Q: The target is an HPr-rel-A system PqqD family protein, with this sequence: MSLFQLVEHAVFDTTDGDGVLLDGLSGYYFHLNPVATRMLEAALCYPTLDEVVARLHDAIEADDATLRDGVSLLQAQLRVHHLLVNEKGTAIS

The starting binder is a nanobody, numbered sequentially along its chain: QVQLVETGGGLVQPGGSLRLSCTASGFISPLKTLTWYRQAPGKQRELVAVIFPGGLMTNYTDSVRGRFTISRDNTKNMVYLQMNSLKPEDTAVYYCNVEGNDSWGQGTQVTVSS

A model of the two together, with the target as the first chain:
């Protein structure tokens, strides 16, 4: 189980490099910056924050605290927009 | 409440570019949402672009998507709107605003005319 799980109606696309996140119910688009794109890619593939941060160090020059804060902020933003599945035991807020 | 000052407007030909800036009189948390609006004569103020907390995500109204880019510089307490491929229908007074702020600046006039 990955750290983040998108709701079924959300589509994440990185074809143009920077991510776009489409809410298929509302039709609303979110454009992700390069850092947020890498964070979401990693959070959809790895099950723990430690593993996500380890992967992000390969692509982003920042300290652990900065990366952890960024992933936590992204999670909070996705939750505010109702784009994450309800989670049990998987939280970093 | 902070005071907001919009600058960078002007007269430009169709297809041209402008970069708008917005400065604030006080600290704006990086966790606040920042928004550009515009108001054409005789029309209601409409949303143009949004930059969400931390600058991680942005959104645009359909008519400007792909042409306008919102950005922010937290170290300078500034927000920008880069406007490319301008069209006559983009003519309006442009305003910035901050989540929770009730006051508006004077705005900056953008006029796209041949």
């Amino acid at each position: 189980m990955s750290l983040f799980q998108l709701v079924e109606h959300a589509v994440f696309d990185t074809t143009d490099g920077d991510g776009v996140l489409l809410d298929g119910l509302s039709g609303y688009y979110f454009h992700l910056n390069p850092v947020a794109t890498r964070m979401l890619e990693a959070a959809l593939c790895y099950p723990t924050l430690d593993e996500v941060v380890a992967r992000l160090h390969d692509a982003i020059e920042a300290d652990d605290a900065t990366l952890r804060d960024g992933v936590s902020l992204l999670q909070a933003q996705l939750r505010v927009h109702h784009l994450l599945v309800n989670e049990k035991g998987t939280a970093i807020s | 409440q902070v005071q907001l000052v919009e600058t960078g407007g002007g007269l430009v030909q169709p297809g041209g570019s402008l970069r708008l800036s917005c400065t604030a009189s006080g600290f704006i948390s990086p966790l606040k949402t920042l928004t550009w609006y515009r108001q054409a004569p005789g029309k209601q103020r409409e949303l143009v672009a949004v930059i969400f907390p931390g600058g991680l995500m942005t959104n645009y109204t359909d008519s400007v998507r792909g042409r306008f880019t919102i950005s922010r510089d937290n170290t300078k307490n500034m927000v920008y709107l880069q406007m490319n491929s301008l069209k006559p229908e983009d003519t309006a007074v442009y305003y910035c605003n901050v989540e929770g702020n009730d006051s508006w600046g004077q705005g900056t006039q953008v006029t796209v005319s041949s």

A: All structures and outcomes described here come from computer predictions rather than measurements, and real binding may differ.

Q: In the binder's CDR2, Phe52 rests against the target's Phe30 and His81, while Gly54 only grazes its Leu73. Is F52L/G54R predicted to make the binder less effective?

A: Yes, far less effective. Leu52 lies against the target's Gln77 instead, and Arg54 meets its Leu73. A long, charged side chain may be awkward in glycine's place, but this design cannot separate the swaps. Neither is kept.

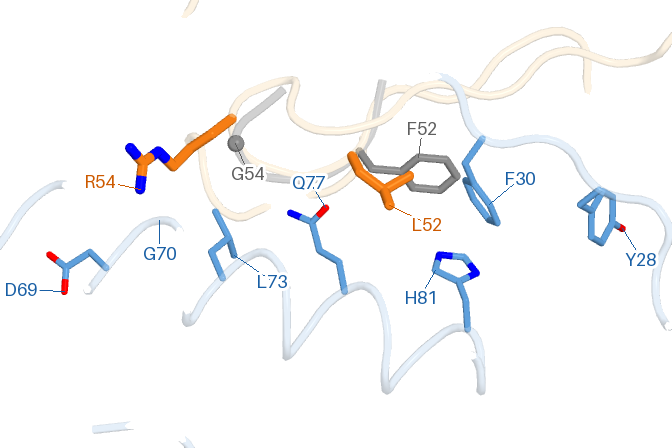
F52L/G54R near the target's Phe30, Leu73, Gln77 and His81, with old side chains gray, new ones orange and target residues blue. Only one of the repeated predictions is pictured each time, with dashes for its possible hydrogen bonds; some don't hold up in repeat predictions, and the text doesn't count them.

Q: Binder Thr58 makes a backbone hydrogen bond with the target's His31, and Asn59 touches and hydrogen-bonds to its Tyr28. Should T58N/N59M bind worse than the parent sequence?

A: No, it should bind better, and it becomes the parent sequence. Asn58 keeps the backbone bond, while Met59 reaches the target's Tyr28, Phe30 and His81. Next door, the binder's framework residue Tyr60 gains a backbone bond with the target's Tyr29. Flexible, nonpolar methionine plausibly suits this aromatic patch, though both swaps may contribute.

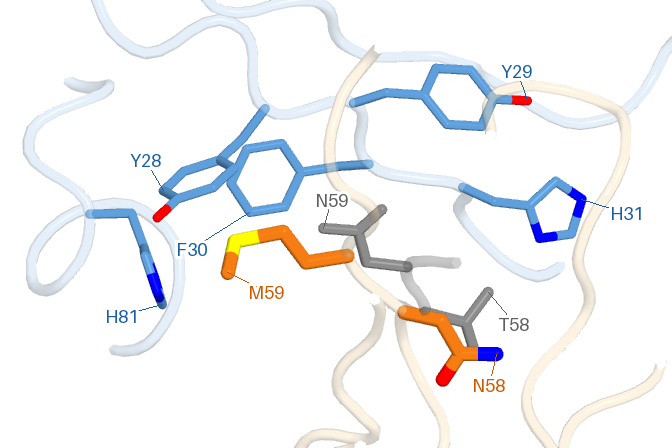
T58N/N59M beside the target's Tyr28, Tyr29, Phe30, His31 and His81.

Q: Binder Leu56 bonds backbone to backbone with the target's Asn33 and nestles against its helical residues Ala36, Leu73 and Leu74. Is binding predicted to be tighter or looser after L56F?

A: Looser. Phe56 retains those contacts and also reaches the target's Met39 and Gly70. The rigid ring may fit this hydrophobic pocket less comfortably than leucine, despite touching more of it. Leu56 stays.

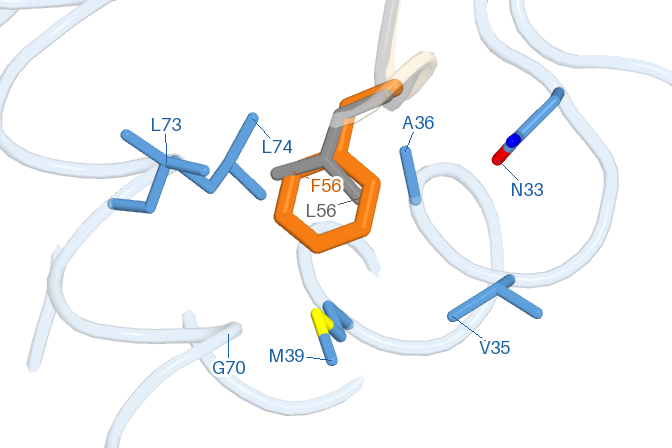
L56F among the target's Asn33, Ala36, Met39, Gly70, Leu73 and Leu74.

Q: The backbone of binder Gly55 hydrogen-bonds to the target's Asn33, and Met59 covers the aromatic patch. With G55S/M59N, would the modelled complex be more or less stable?

A: Much less stable, so both swaps are dropped. Ser55 keeps the bond. Asn59 hydrogen-bonds to the target's Tyr28 and the backbone of its Tyr29, but leaves Phe30 and His81, and binder Tyr60 loses its backbone bond. Lost nonpolar contact could explain this, although serine may also contribute.

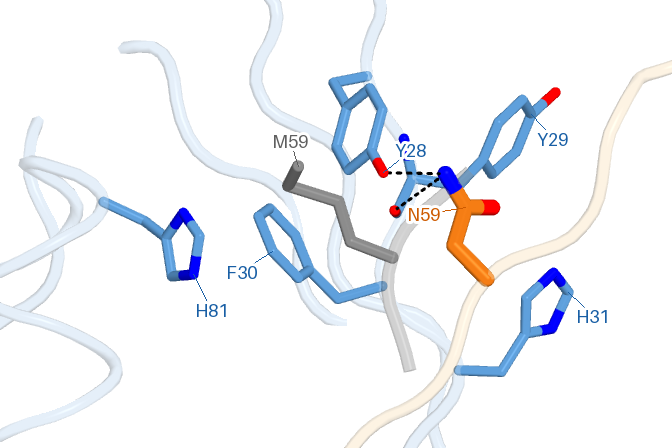
The M59N swap beside the target's Tyr28, Tyr29, Phe30 and His81.

Q: Does G55M alone, at the binder glycine that bonds to the target's Asn33, make the binder less effective in the prediction?

A: Yes, far less effective, and Gly55 stays. Met55 keeps the backbone bond, and its side chain finds no partner on the target. The contacts do not explain the loss; perhaps the loop needs a backbone shape that glycine adopts most easily.

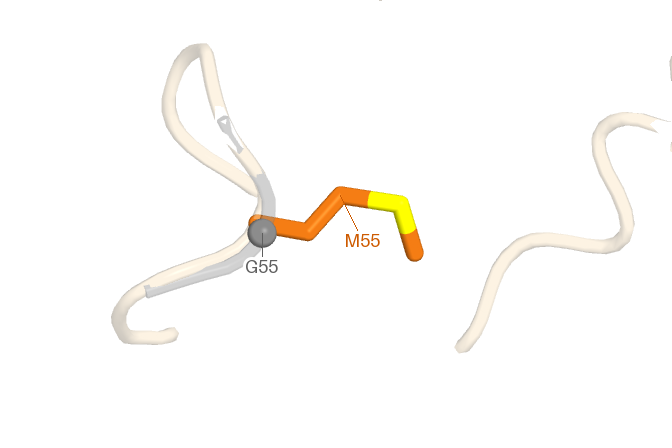
G55M, with no target residue close enough to be drawn.

Q: Binder Met57 lies against the target's Phe30, Leu32, Gln77 and Leu78, and Asn58 pairs with the backbone of its His31. Should we expect M57L/N58S to bind worse than the parent sequence?

A: No, about the same, and the parent sequence is unchanged. Leu57 gives up the target's Gln77 but holds the hydrophobic partners, and Ser58 preserves the backbone bond. That suggests some freedom at both positions, provided 57 stays nonpolar and the backbone at 58 stays paired.

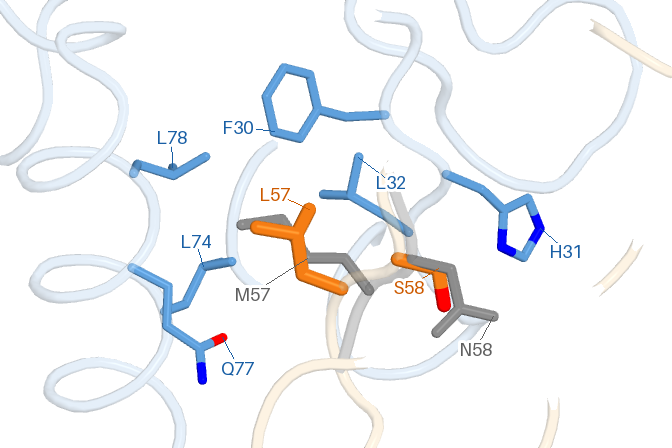
M57L/N58S beside the target's Phe30, His31, Leu32, Gln77 and Leu78.

Q: In the parent sequence, the backbone of Pro53 hydrogen-bonds to the target's Gln77. Tighter or looser predicted binding after P53V?

A: Far looser, so proline is retained. Val53 makes the same bond, but neighboring Phe52 loses touch with the target's Phe30. Proline's ring restricts the backbone, and it may be holding CDR2 in a shape that presents its neighbors well.

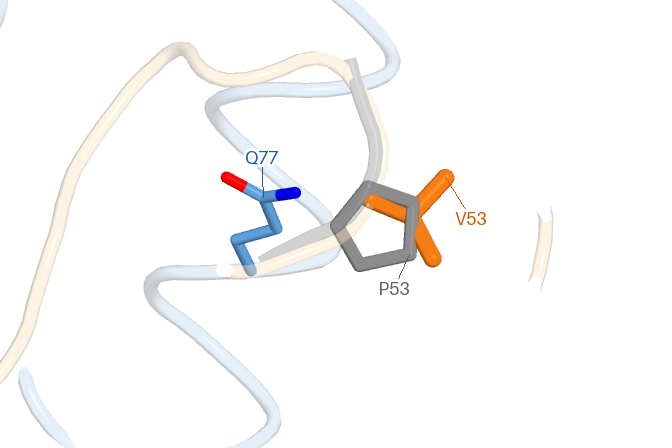
P53V next to the target's Gln77.

Q: Binder Gly55 and Leu56 both bond to the target's Asn33 through their backbones, and Leu56 occupies the pocket between the helices. Would G55D/L56K make the computed complex more or less stable?

A: Much less stable, and the design is set aside. The prediction finds no reliable placement for the binder, so the new contacts are unknown. Putting a charge into a hydrophobic pocket is a likely problem, as is losing the glycine, and their effects cannot be separated here.

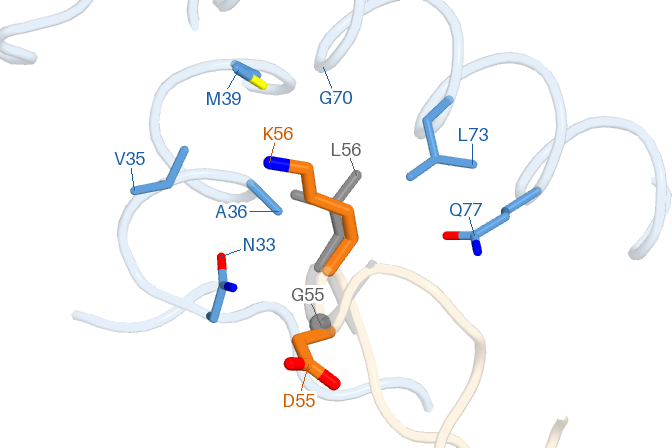
G55D/L56K near the target's Asn33, Ala36, Leu73 and Gln77.

Q: Does L56N, replacing the binder leucine that meets the target's Ala36, Leu73 and Leu74, render it less effective at binding?

A: Yes, it is predicted to be far less effective, with no trustworthy bound arrangement. Asparagine is close to leucine in size but polar, which suggests that the pocket needs hydrophobic character as well as a suitable volume. Leu56 remains.

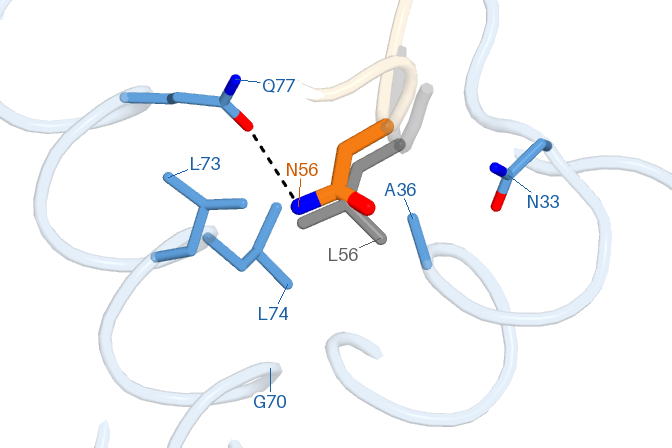
L56N with the target's Asn33, Ala36, Leu73 and Leu74.

Q: Binder Met59 spans the target's Tyr28, Phe30 and His81. Should M59N by itself bind worse than the parent sequence?

A: Yes, it is expected to bind far worse, so Met59 stays. Asn59 only hydrogen-bonds to the backbone of the target's Tyr29, and binder Tyr60 loses its own pairing with that residue. Because Asn58 is still present, this points to methionine as the main source of the earlier gain from T58N/N59M.

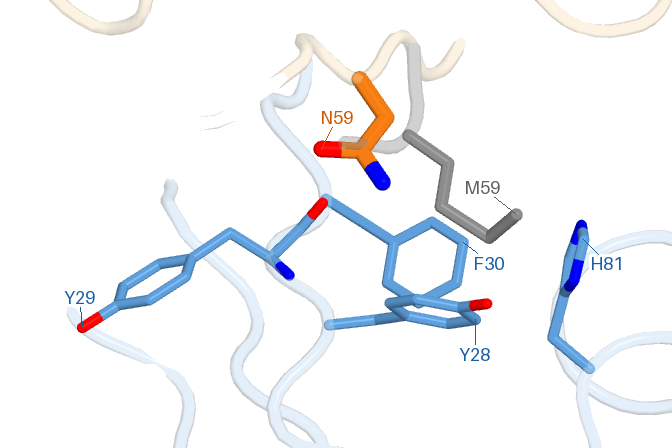
M59N beside the target's Tyr28, Tyr29, Phe30 and His81.

Q: What about P53T, at the binder proline whose backbone bonds to the target's Gln77: is binding modelled as tighter or looser?

A: Looser, though by less than with valine, and the swap is not kept. Thr53 retains the bond, and the contacts offer no explanation. Both replacements lack proline's ring, which fits the idea that loop shape matters here.

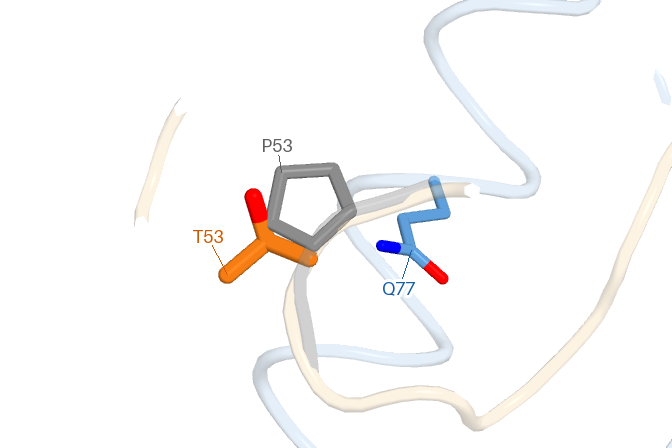
P53T next to the target's Gln77.

Q: Binder Phe52 touches the target's Phe30 and His81. If F52L alone went in, would the predicted complex be more or less stable?

A: More stable, and this becomes the parent sequence. Leu52 keeps both partners. Binder Met57 now also reaches the target's Leu74, and Pro53 trades its hydrogen bond to Gln77 for close contact with it. The smaller hydrophobic side chain may let the loop settle more snugly. This casts suspicion on G54R in the first design, though that had a different parent sequence.

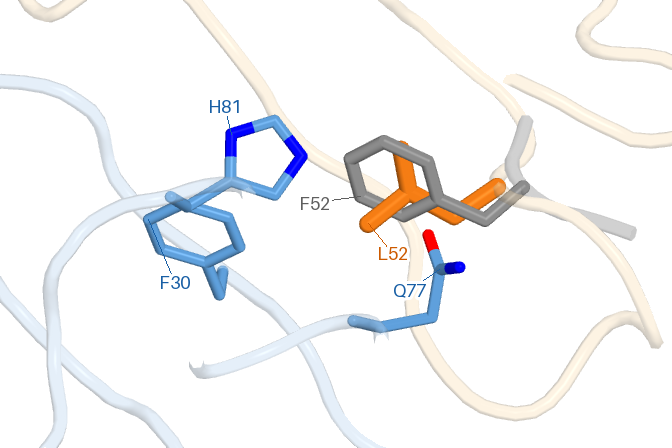
F52L beside the target's Phe30, Gln77 and His81.

Q: With Leu52 in place, binder Met59 still contacts the target's Tyr28, Phe30 and His81. Does M59N now make the binder less effective?

A: Yes, far less effective by prediction, and the binder's position on the target becomes uncertain. Leucine at 52 apparently cannot make up for losing methionine from the aromatic patch, so Met59 is retained.

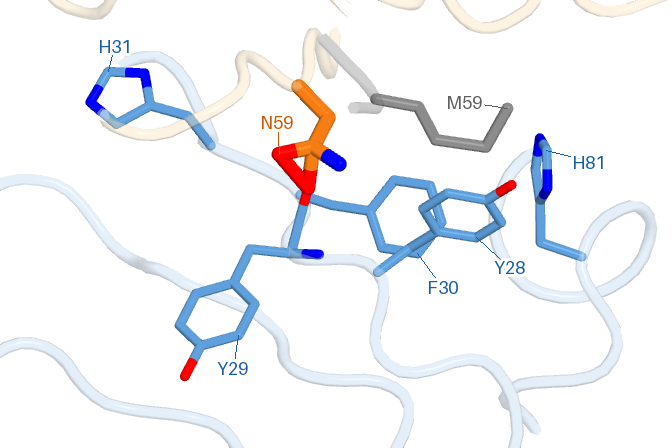
M59N near the target's Tyr28, Phe30, His31 and His81.

Q: Binder Leu52 sits against the target's Phe30 and His81. Should the L52N variant bind worse than the parent sequence?

A: Yes, it should bind far worse, and Leu52 stays. Asn52 hydrogen-bonds to the target's His81 and touches its Gln77, but leaves Phe30, while binder Met57 loses the target's Leu74. The new hydrogen bond probably does not repay the loss of hydrophobic contact.

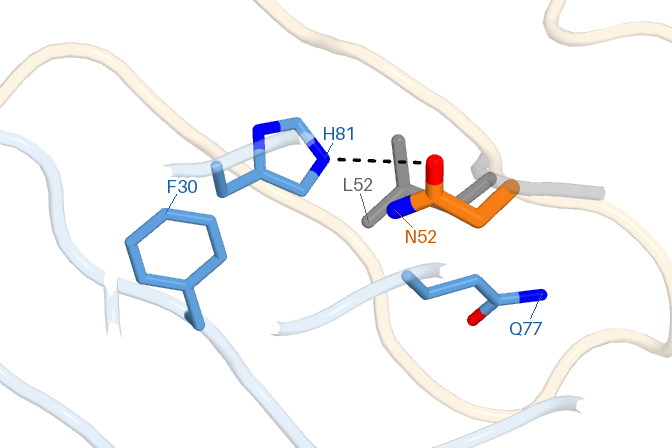
L52N beside the target's Phe30, Gln77 and His81.

Q: Binder Pro53 now leans on the target's Gln77, and Asn58 pairs with the backbone of its His31. Is tighter or looser binding expected after P53I/N58S?

A: Much looser, so neither is carried forward. Ile53 contacts the target's Leu73 instead, and Ser58 keeps the backbone bond. Serine was tolerated alongside M57L, whereas the other proline replacements hurt, so P53I is the likelier cause.

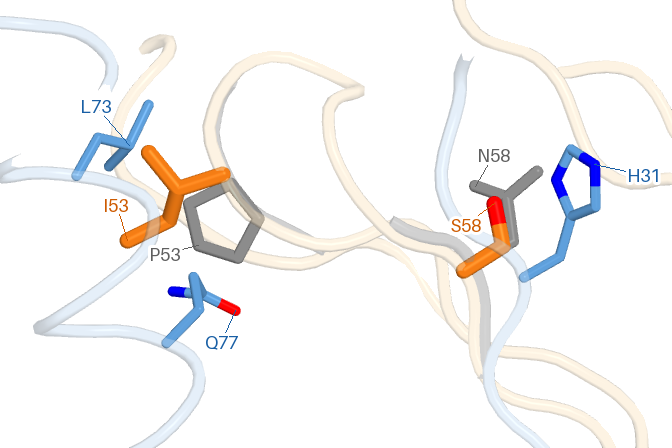
P53I/N58S with the target's His31, Leu73 and Gln77.

Q: Binder Pro53 touches the target's Gln77, and Leu56 fills the pocket at its Ala36, Leu73 and Leu74. Would P53V/L56S leave the modelled complex more or less stable?

A: Far less stable, and the parent sequence stands. Val53 has no consistent contact, and Ser56 keeps only the backbone bond with the target's Asn33. Binder Leu52 also slips from the target's Phe30 and His81 to its Gln77. An emptied pocket and a less constrained loop probably both contribute.

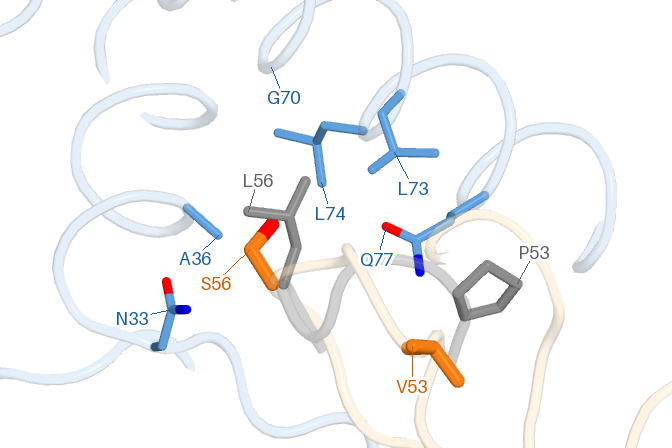
P53V/L56S near the target's Asn33, Ala36, Leu73, Leu74 and Gln77.

Q: Binder Leu52 and Met59 share the target's Phe30 and His81, with Met59 also touching its Tyr28. Is L52Y/M59N predicted to make the binder less effective?

A: Yes, far less effective, and both are discarded. Tyr52 keeps leucine's partners, but Asn59 only bonds to the backbone of the target's Tyr29, and binder Tyr60 again loses its pairing there. M59N is damaging enough alone that little can be inferred about tyrosine.

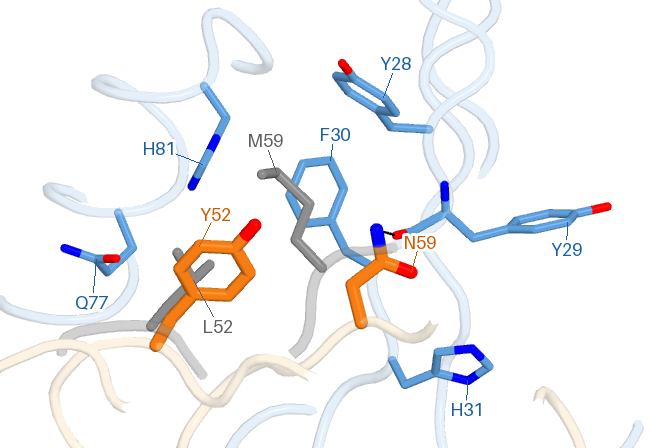
L52Y/M59N beside the target's Tyr28, Tyr29, Phe30 and His81.

Q: Binder Met57 contacts the target's Phe30, Leu32, Leu74, Gln77 and Leu78, while Met59 covers the aromatic patch. Should M57Q/M59L bind worse than the parent sequence?

A: Yes, it is expected to bind far worse, with no dependable placement on the target, and it is not kept. Glutamine brings a polar group to a largely hydrophobic site, and branched leucine may lack methionine's reach at 59. Either could be responsible.

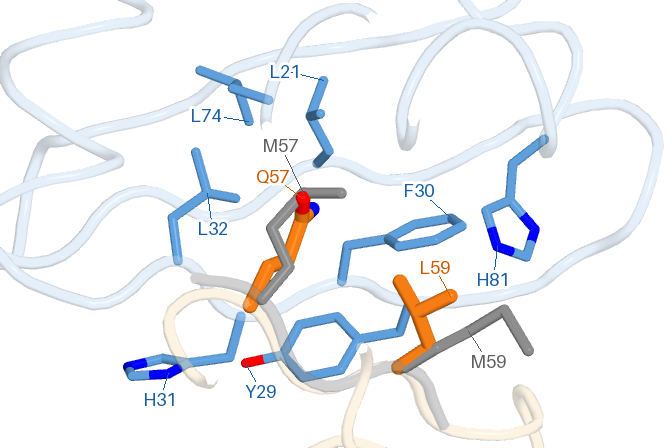
M57Q/M59L laid onto the parent sequence's pose, near the target's Phe30, Leu32, Leu74 and His81.

Q: Which design is best overall?

A: The one carrying F52L/T58N/N59M, which is predicted to bind far better than the starting nanobody, with a confidently modelled interface: QVQLVETGGGLVQPGGSLRLSCTASGFISPLKTLTWYRQAPGKQRELVAVILPGGLMNMYTDSVRGRFTISRDNTKNMVYLQMNSLKPEDTAVYYCNVEGNDSWGQGTQVTVSS

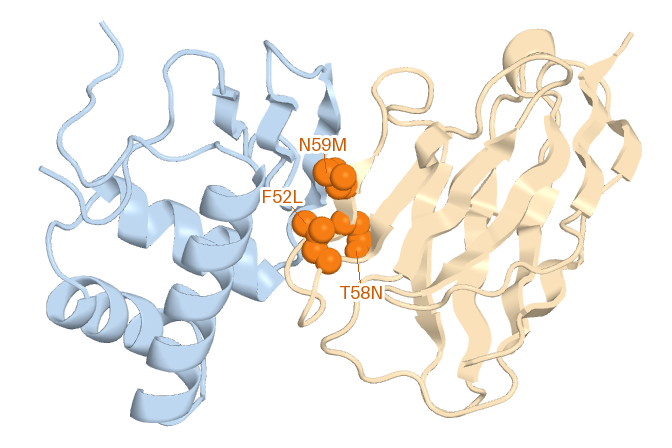
The whole final complex, with the target pale blue, the binder pale orange and the side chains that differ from the start as orange spheres.

Q: What does this target want from a binder?

A: The predictions favor a CDR2 that pairs its backbone with the target and lays nonpolar side chains across the neighboring strand and helices. Binder positions 56, 58 and 60 make backbone bonds with the target's Asn33, His31 and Tyr29. The side chain at 58 appears flexible in its requirements, since serine is tolerated alongside Leu57.

Among the binder's side chains, the predictions favor leucine at 56 for the pocket at the target's Ala36, Leu73 and Leu74, and methionine or possibly leucine at 57, against its Phe30, Leu32 and Leu78. They prefer leucine at 52 and methionine at 59, both meeting the target's Phe30 and His81, with methionine extending to Tyr28. Binder Pro53 and Gly55 are best retained, probably for loop shape.

They disfavor polar residues at 52, 56 and 59, even where a new hydrogen bond forms, and phenylalanine does less well than leucine at both 52 and 56. Arginine at 54 and glutamine at 57 also look risky, though each appears only alongside another swap.